Researcher: The target is a DUF4440 domain-containing protein: MRKILSITGLFVAAVTMSFGQTTARPEQNNSEQAVLKLTQEWLDAEDPVDRAVLNRIIADDFLGTGPMGTTVSKADVIPAEGSASRGLAISGQDIKVRVFGDTAIVTGRGVPKAQNRPELRITVVFVKRADRWQMVAGHLSAVPLNPE

The starting nanobody, numbered sequentially along its chain, is: QVQLVESGGGLVQAGDSLRLSCAASGRTFSDFPYGWFRQALGKEREFVAVIDSSGGSTYYTDSVKGRFTISRDNAKNTVYLQMNSLKPEDTAVYYCARLIWFIPYGGSLTYRVNYWGQGTQVTVSS

Modeller: All structures and effects here are computed predictions, with no binding measurements behind them.

Researcher: Is the binder mutation W101F, in CDR3, bad news for binding?

Modeller: No, predicted binding rises, and this variant becomes the parent for further mutations. The smaller ring keeps target P67 and L88 but leaves L140, while binder D31 and Y111 gain hydrogen bonds to the target. Shedding bulk may let the loops settle better.

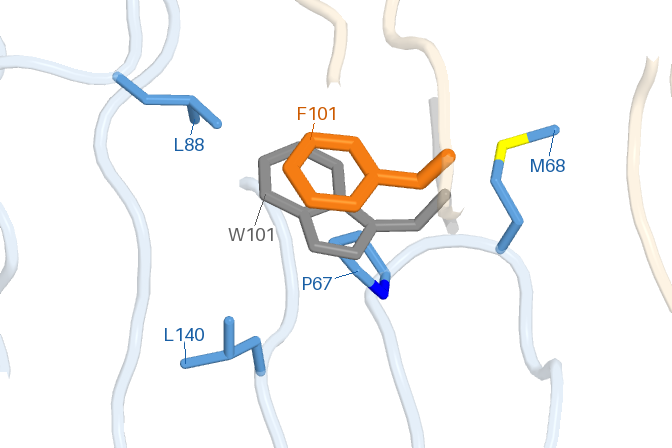
W101F near target P67, L88 and L140, with the old side chain gray, the new one orange and target residues blue. Dashes in these pictures mark polar contacts in a single prediction; only those that persist from model to model count as bonds in the text.

Researcher: What happens to binding in the R112H variant?

Modeller: It is predicted to go down. This CDR3 arginine forms a salt bridge with target E46. Histidine still hydrogen-bonds to E46, but it is shorter and mostly uncharged, so the lost charge pairing is the likely cost.

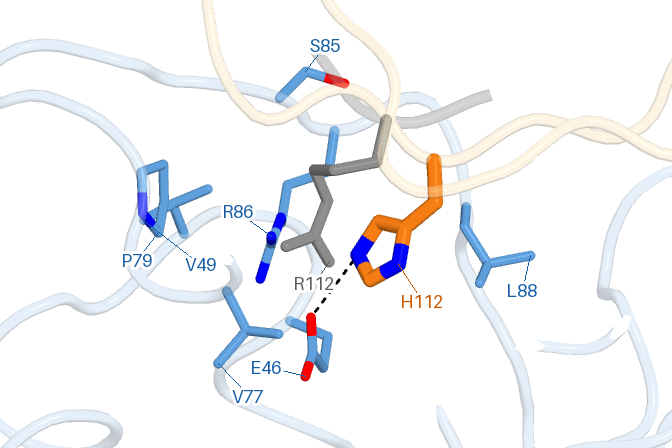
R112H with target E46, S85, R86 and L88.

Researcher: Predict the consequence of G106V for target engagement.

Modeller: Probably little change in modelled engagement, so the parent keeps its CDR3 glycine. Valine loses a backbone hydrogen bond to target N116, but binder S108 picks one up with the same residue, which may compensate.

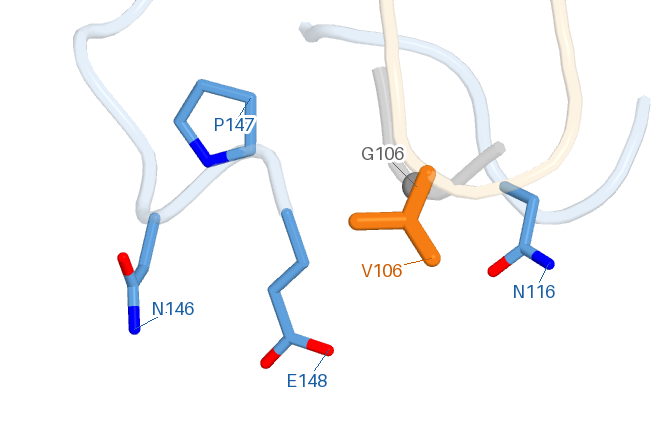
G106V with target N116, N146 and E148.

Researcher: Does N114Y hurt binding?

Modeller: Yes, predicted binding suffers. In CDR3, asparagine hydrogen-bonds to the backbone of target D76. Tyrosine instead lies against target I78, P79 and A80, with a backbone bond to A80, apparently a poor exchange for that small polar side chain.

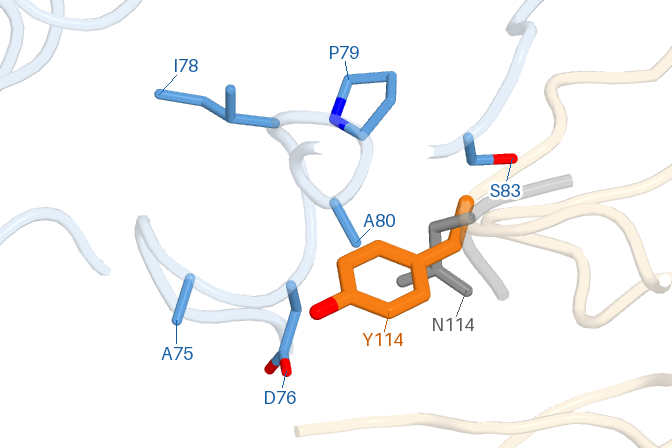
N114Y with target D76, I78, P79 and A80.

Researcher: What happens to binding with Y105K?

Modeller: It is expected to fall. The CDR3 tyrosine spreads across target N116, R117, P118, P144 and N146, whereas lysine reaches only R117 and P118. A broad ring probably suits this surface better than a positive charge beside an arginine.

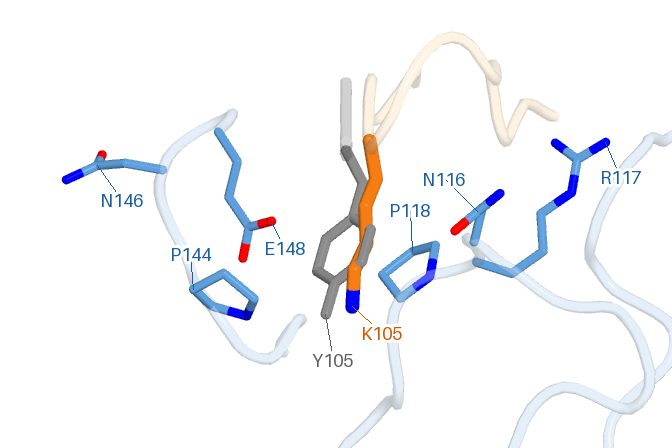
Y105K with target N116, R117, P118, P144 and N146.

Researcher: Predict the effect of F101Y/G106Y/Y115F on engagement.

Modeller: Weaker engagement is predicted. Within CDR3, Y101 keeps target P67 and L88, Y106 reaches target N146, and F115 lets go of target A80. With three simultaneous mutations, the loss cannot be pinned on one.

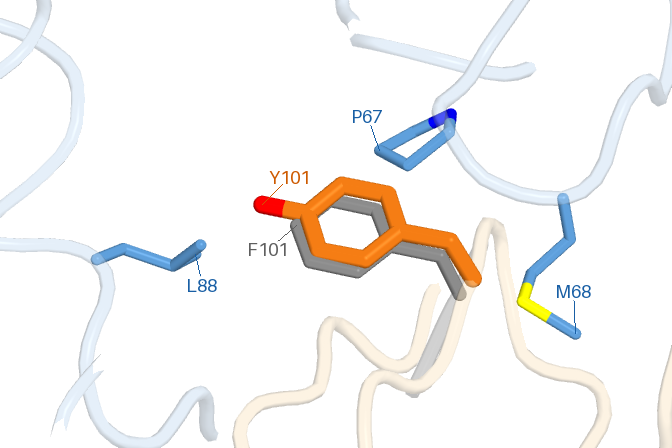
F101Y with target P67, M68 and L88.

Researcher: Is T110Y bad news for binding?

Modeller: Yes, computed binding drops. This CDR3 position trades target G87 and L88 for R117, P118 and L120, and binder Y111 loses its backbone bond to target R86. The large ring may displace this stretch of loop.

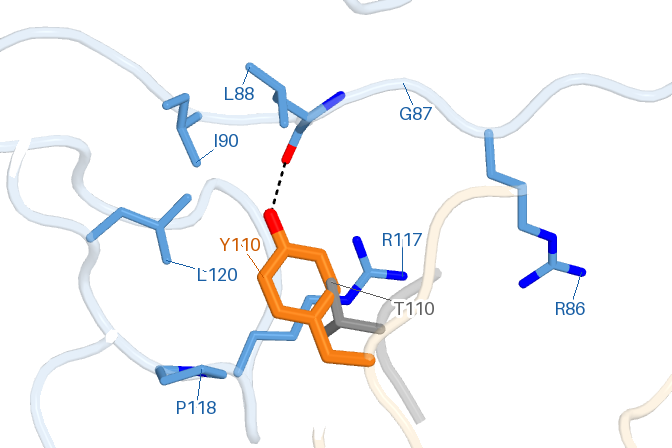
T110Y with target G87, L88, R117, P118 and L120.

Researcher: And what happens in the T110V variant?

Modeller: Predicted binding goes down. Valine is about threonine's size, and it keeps target L88 while exchanging G87 for P118. Losing the hydroxyl may matter, but the contacts offer no clear explanation.

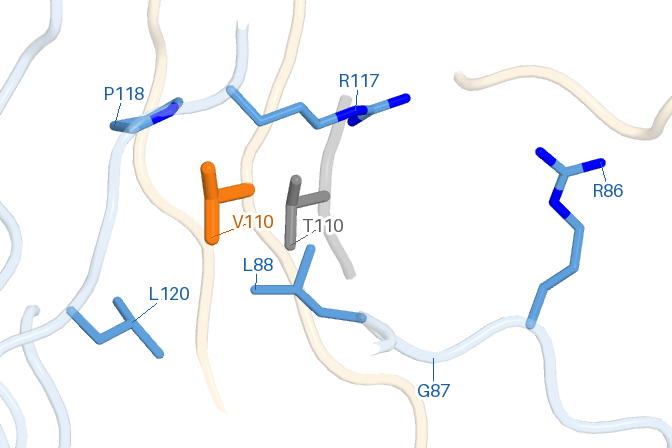
T110V with target G87, L88 and P118.

Researcher: What do you predict for engagement with F102Y/S108G/T110D?

Modeller: Stronger engagement is expected, and this CDR3 triple becomes the parent. Binder D110 keeps target L88 and adds a salt bridge to target R117. Binder Y102 rests on target M68 as phenylalanine does, and position 108 makes little contact either way. The new charge pair is a plausible cause, though it is not tested alone.

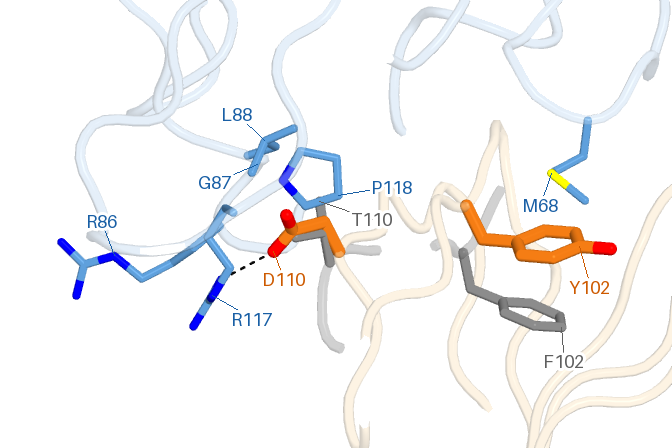
T110D and F102Y with target M68, L88 and R117.

Researcher: Does binding suffer with Y102D?

Modeller: Yes, in the prediction it does. Aspartate only grazes target M68, where tyrosine packs against it. Methionine's nonpolar side chain presumably prefers an aromatic neighbour to a short, charged one.

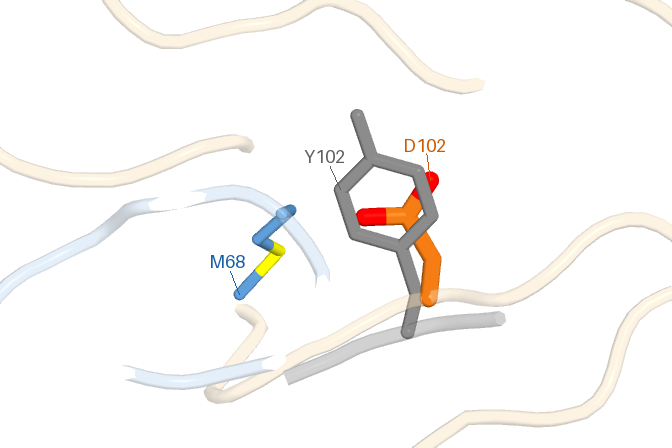
Y102D with target M68.

Researcher: What happens to binding in the F101G variant?

Modeller: It is predicted to stay about the same, and the parent retains F101. Glycine gives up target P67, L88 and L140, while binder I100 gains target V72 and D76. That may offset the loss; either way, the ring seems less essential than its contacts suggest.

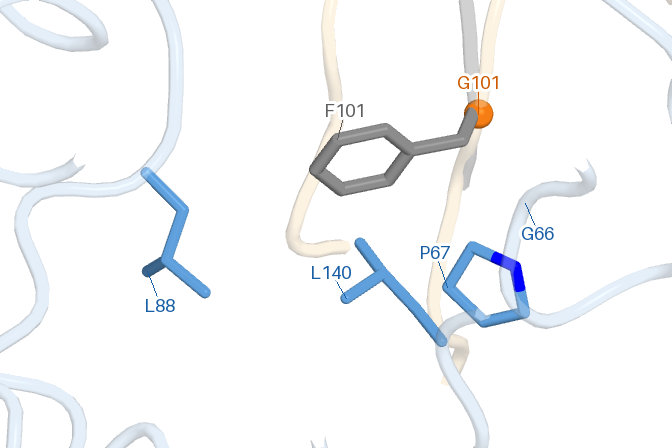
F101G with target P67, L88 and L140.

Researcher: Predict the consequence of F32E/Y59M/R112V.

Modeller: Far weaker modelled engagement. In CDR1, E32 puts a negative charge beside target D76. In CDR2, M59 loses tyrosine's contact with target M68, and in CDR3, V112 cannot form the salt bridge to target E46. Each could hurt, but their shares are unknown.

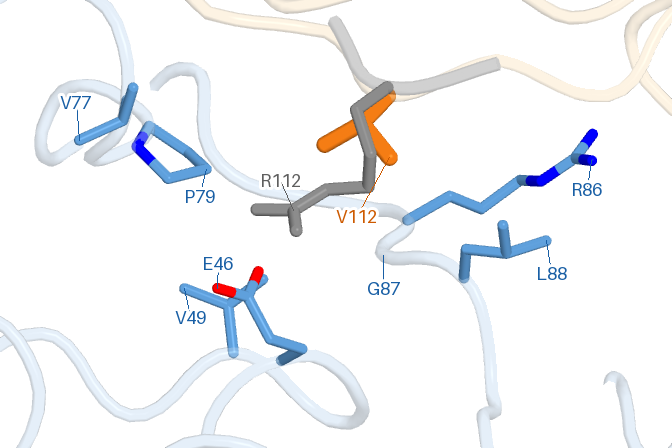
R112V with target E46, R86, G87 and L88.

Researcher: Is F32I bad news for binding?

Modeller: No, good news: predicted binding rises, making this the parent. Isoleucine keeps target D76 and releases T70. Binder R27 now meets target A75, and binder Y111 and N114 gain hydrogen bonds to the target backbone at L88 and I78, respectively. A smaller side chain may allow a closer fit elsewhere.

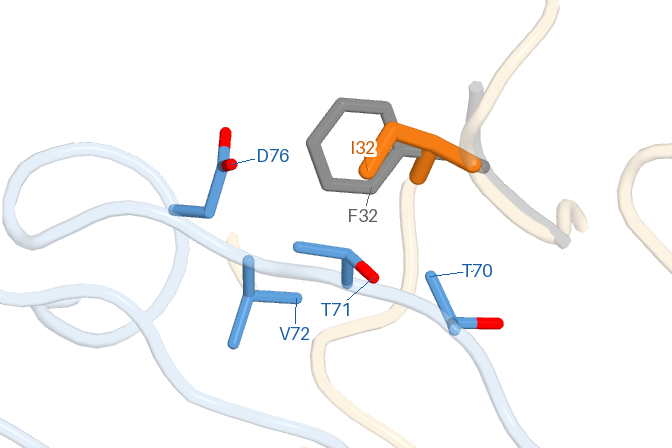
F32I with target T70 and D76.

Researcher: What does I100L do to binding?

Modeller: Computed binding goes down. This CDR3 leucine touches target V72 and D76 as well as isoleucine's partner, V77. However, binder I103 loses target A142, and contacts shift around target G87 and L88. Leucine's different branching may unsettle the rest of the loop.

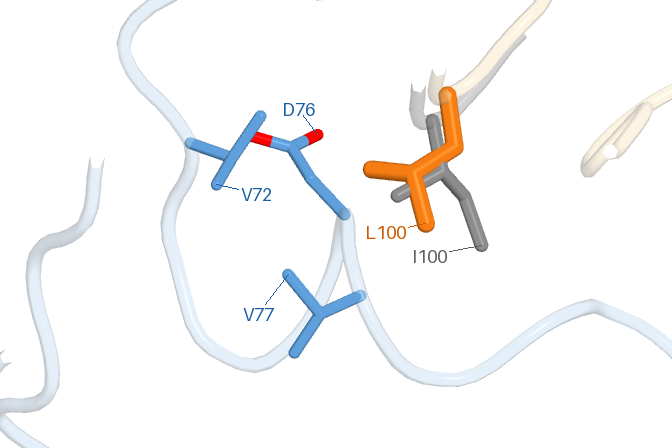
I100L with target V72, D76 and V77.

Researcher: Predict how D31K/I32F/Y102F affects engagement.

Modeller: It is expected to weaken. In CDR1, K31 replaces a glancing contact with a salt bridge to target D76 and a hydrogen bond to target T71's backbone. Binder F32 regains target T70, and binder F102 stays on target M68. Undoing the favorable F32I may outweigh the new bonds, but these mutations are not separated here.

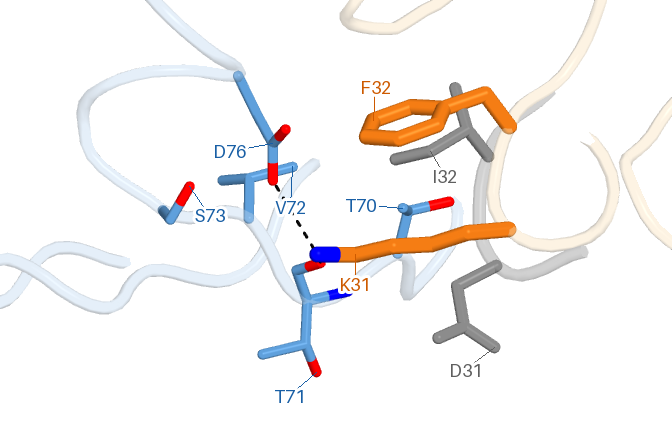
D31K and I32F with target T70, T71 and D76.

Researcher: Does N114G harm binding?

Modeller: Yes, predicted binding suffers. The parent's asparagine side chain hydrogen-bonds to the target backbone at A75, D76 and I78, around the end of a short helix. Glycine merely brushes target A80 and S83. Since tyrosine also fares worse, the amide itself seems to matter.

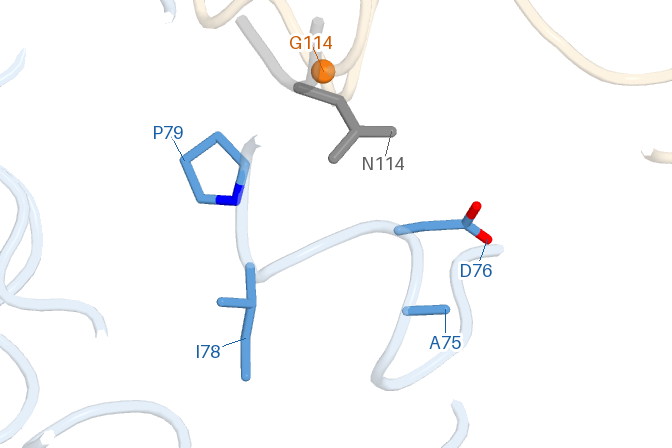
N114G with target A75, D76 and I78.

Researcher: What happens to binding in the D110N/R112F/N114V variant?

Modeller: It is predicted to fall sharply. Binder N110 and F112 still touch the target but lose the salt bridges to its R117 and E46. Binder V114 sits against target D76 and V77 without asparagine's hydrogen bonds. The new contacts apparently cannot replace these polar links, though no single mutation can take the blame.

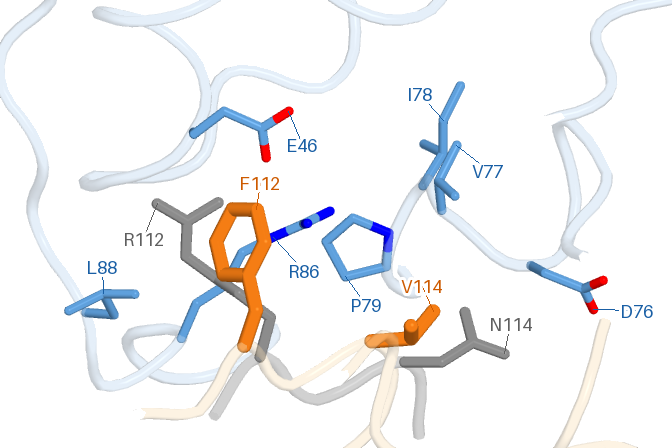
N114V and R112F with target E46, D76, V77 and R86.

Researcher: Which design comes out best overall?

Modeller: The one carrying F32I/W101F/F102Y/S108G/T110D, predicted to bind far better than the start, with a confidently modelled interface: QVQLVESGGGLVQAGDSLRLSCAASGRTFSDIPYGWFRQALGKEREFVAVIDSSGGSTYYTDSVKGRFTISRDNAKNTVYLQMNSLKPEDTAVYYCARLIFYIPYGGGLDYRVNYWGQGTQVTVSS

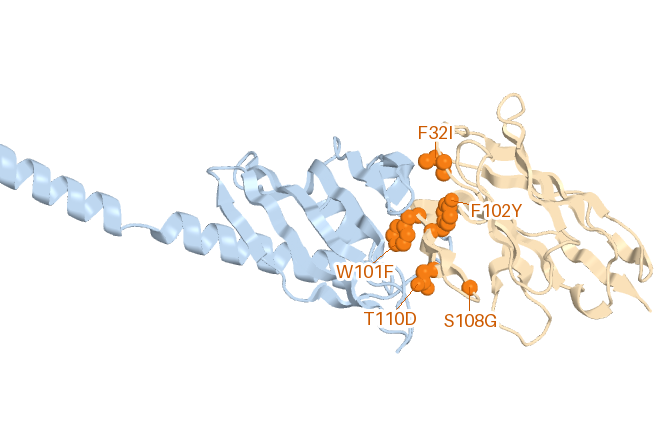
The final complex, with the target pale blue, the binder pale orange and side chains that differ from the start as orange spheres.

Researcher: What does this target want from a binder?

Modeller: The predictions favor an interface carried mostly by CDR3, with well-placed polar side chains: arginine at binder position 112 for target E46, and asparagine at 114 for the target backbone around D76. Aspartate at 110, facing target R117, also looks suitable, though its gain comes alongside other mutations.

Around these, they favor aromatic rings at binder positions 102, against target M68, and 105, over target R117 and P118. Isoleucine is preferred at binder positions 32 and 100, beside the target helix containing D76 and V77. At 101, phenylalanine beats tryptophan, yet glycine does about as well as phenylalanine.

The predictions argue against removing the salt bridge to target E46, replacing binder N114, swapping the rings at 102 or 105 for charged residues, or putting tyrosine or valine at 110. An acid facing target D76 is also suspect. Extra local contact, as with binder L100, is no guarantee of better predicted binding.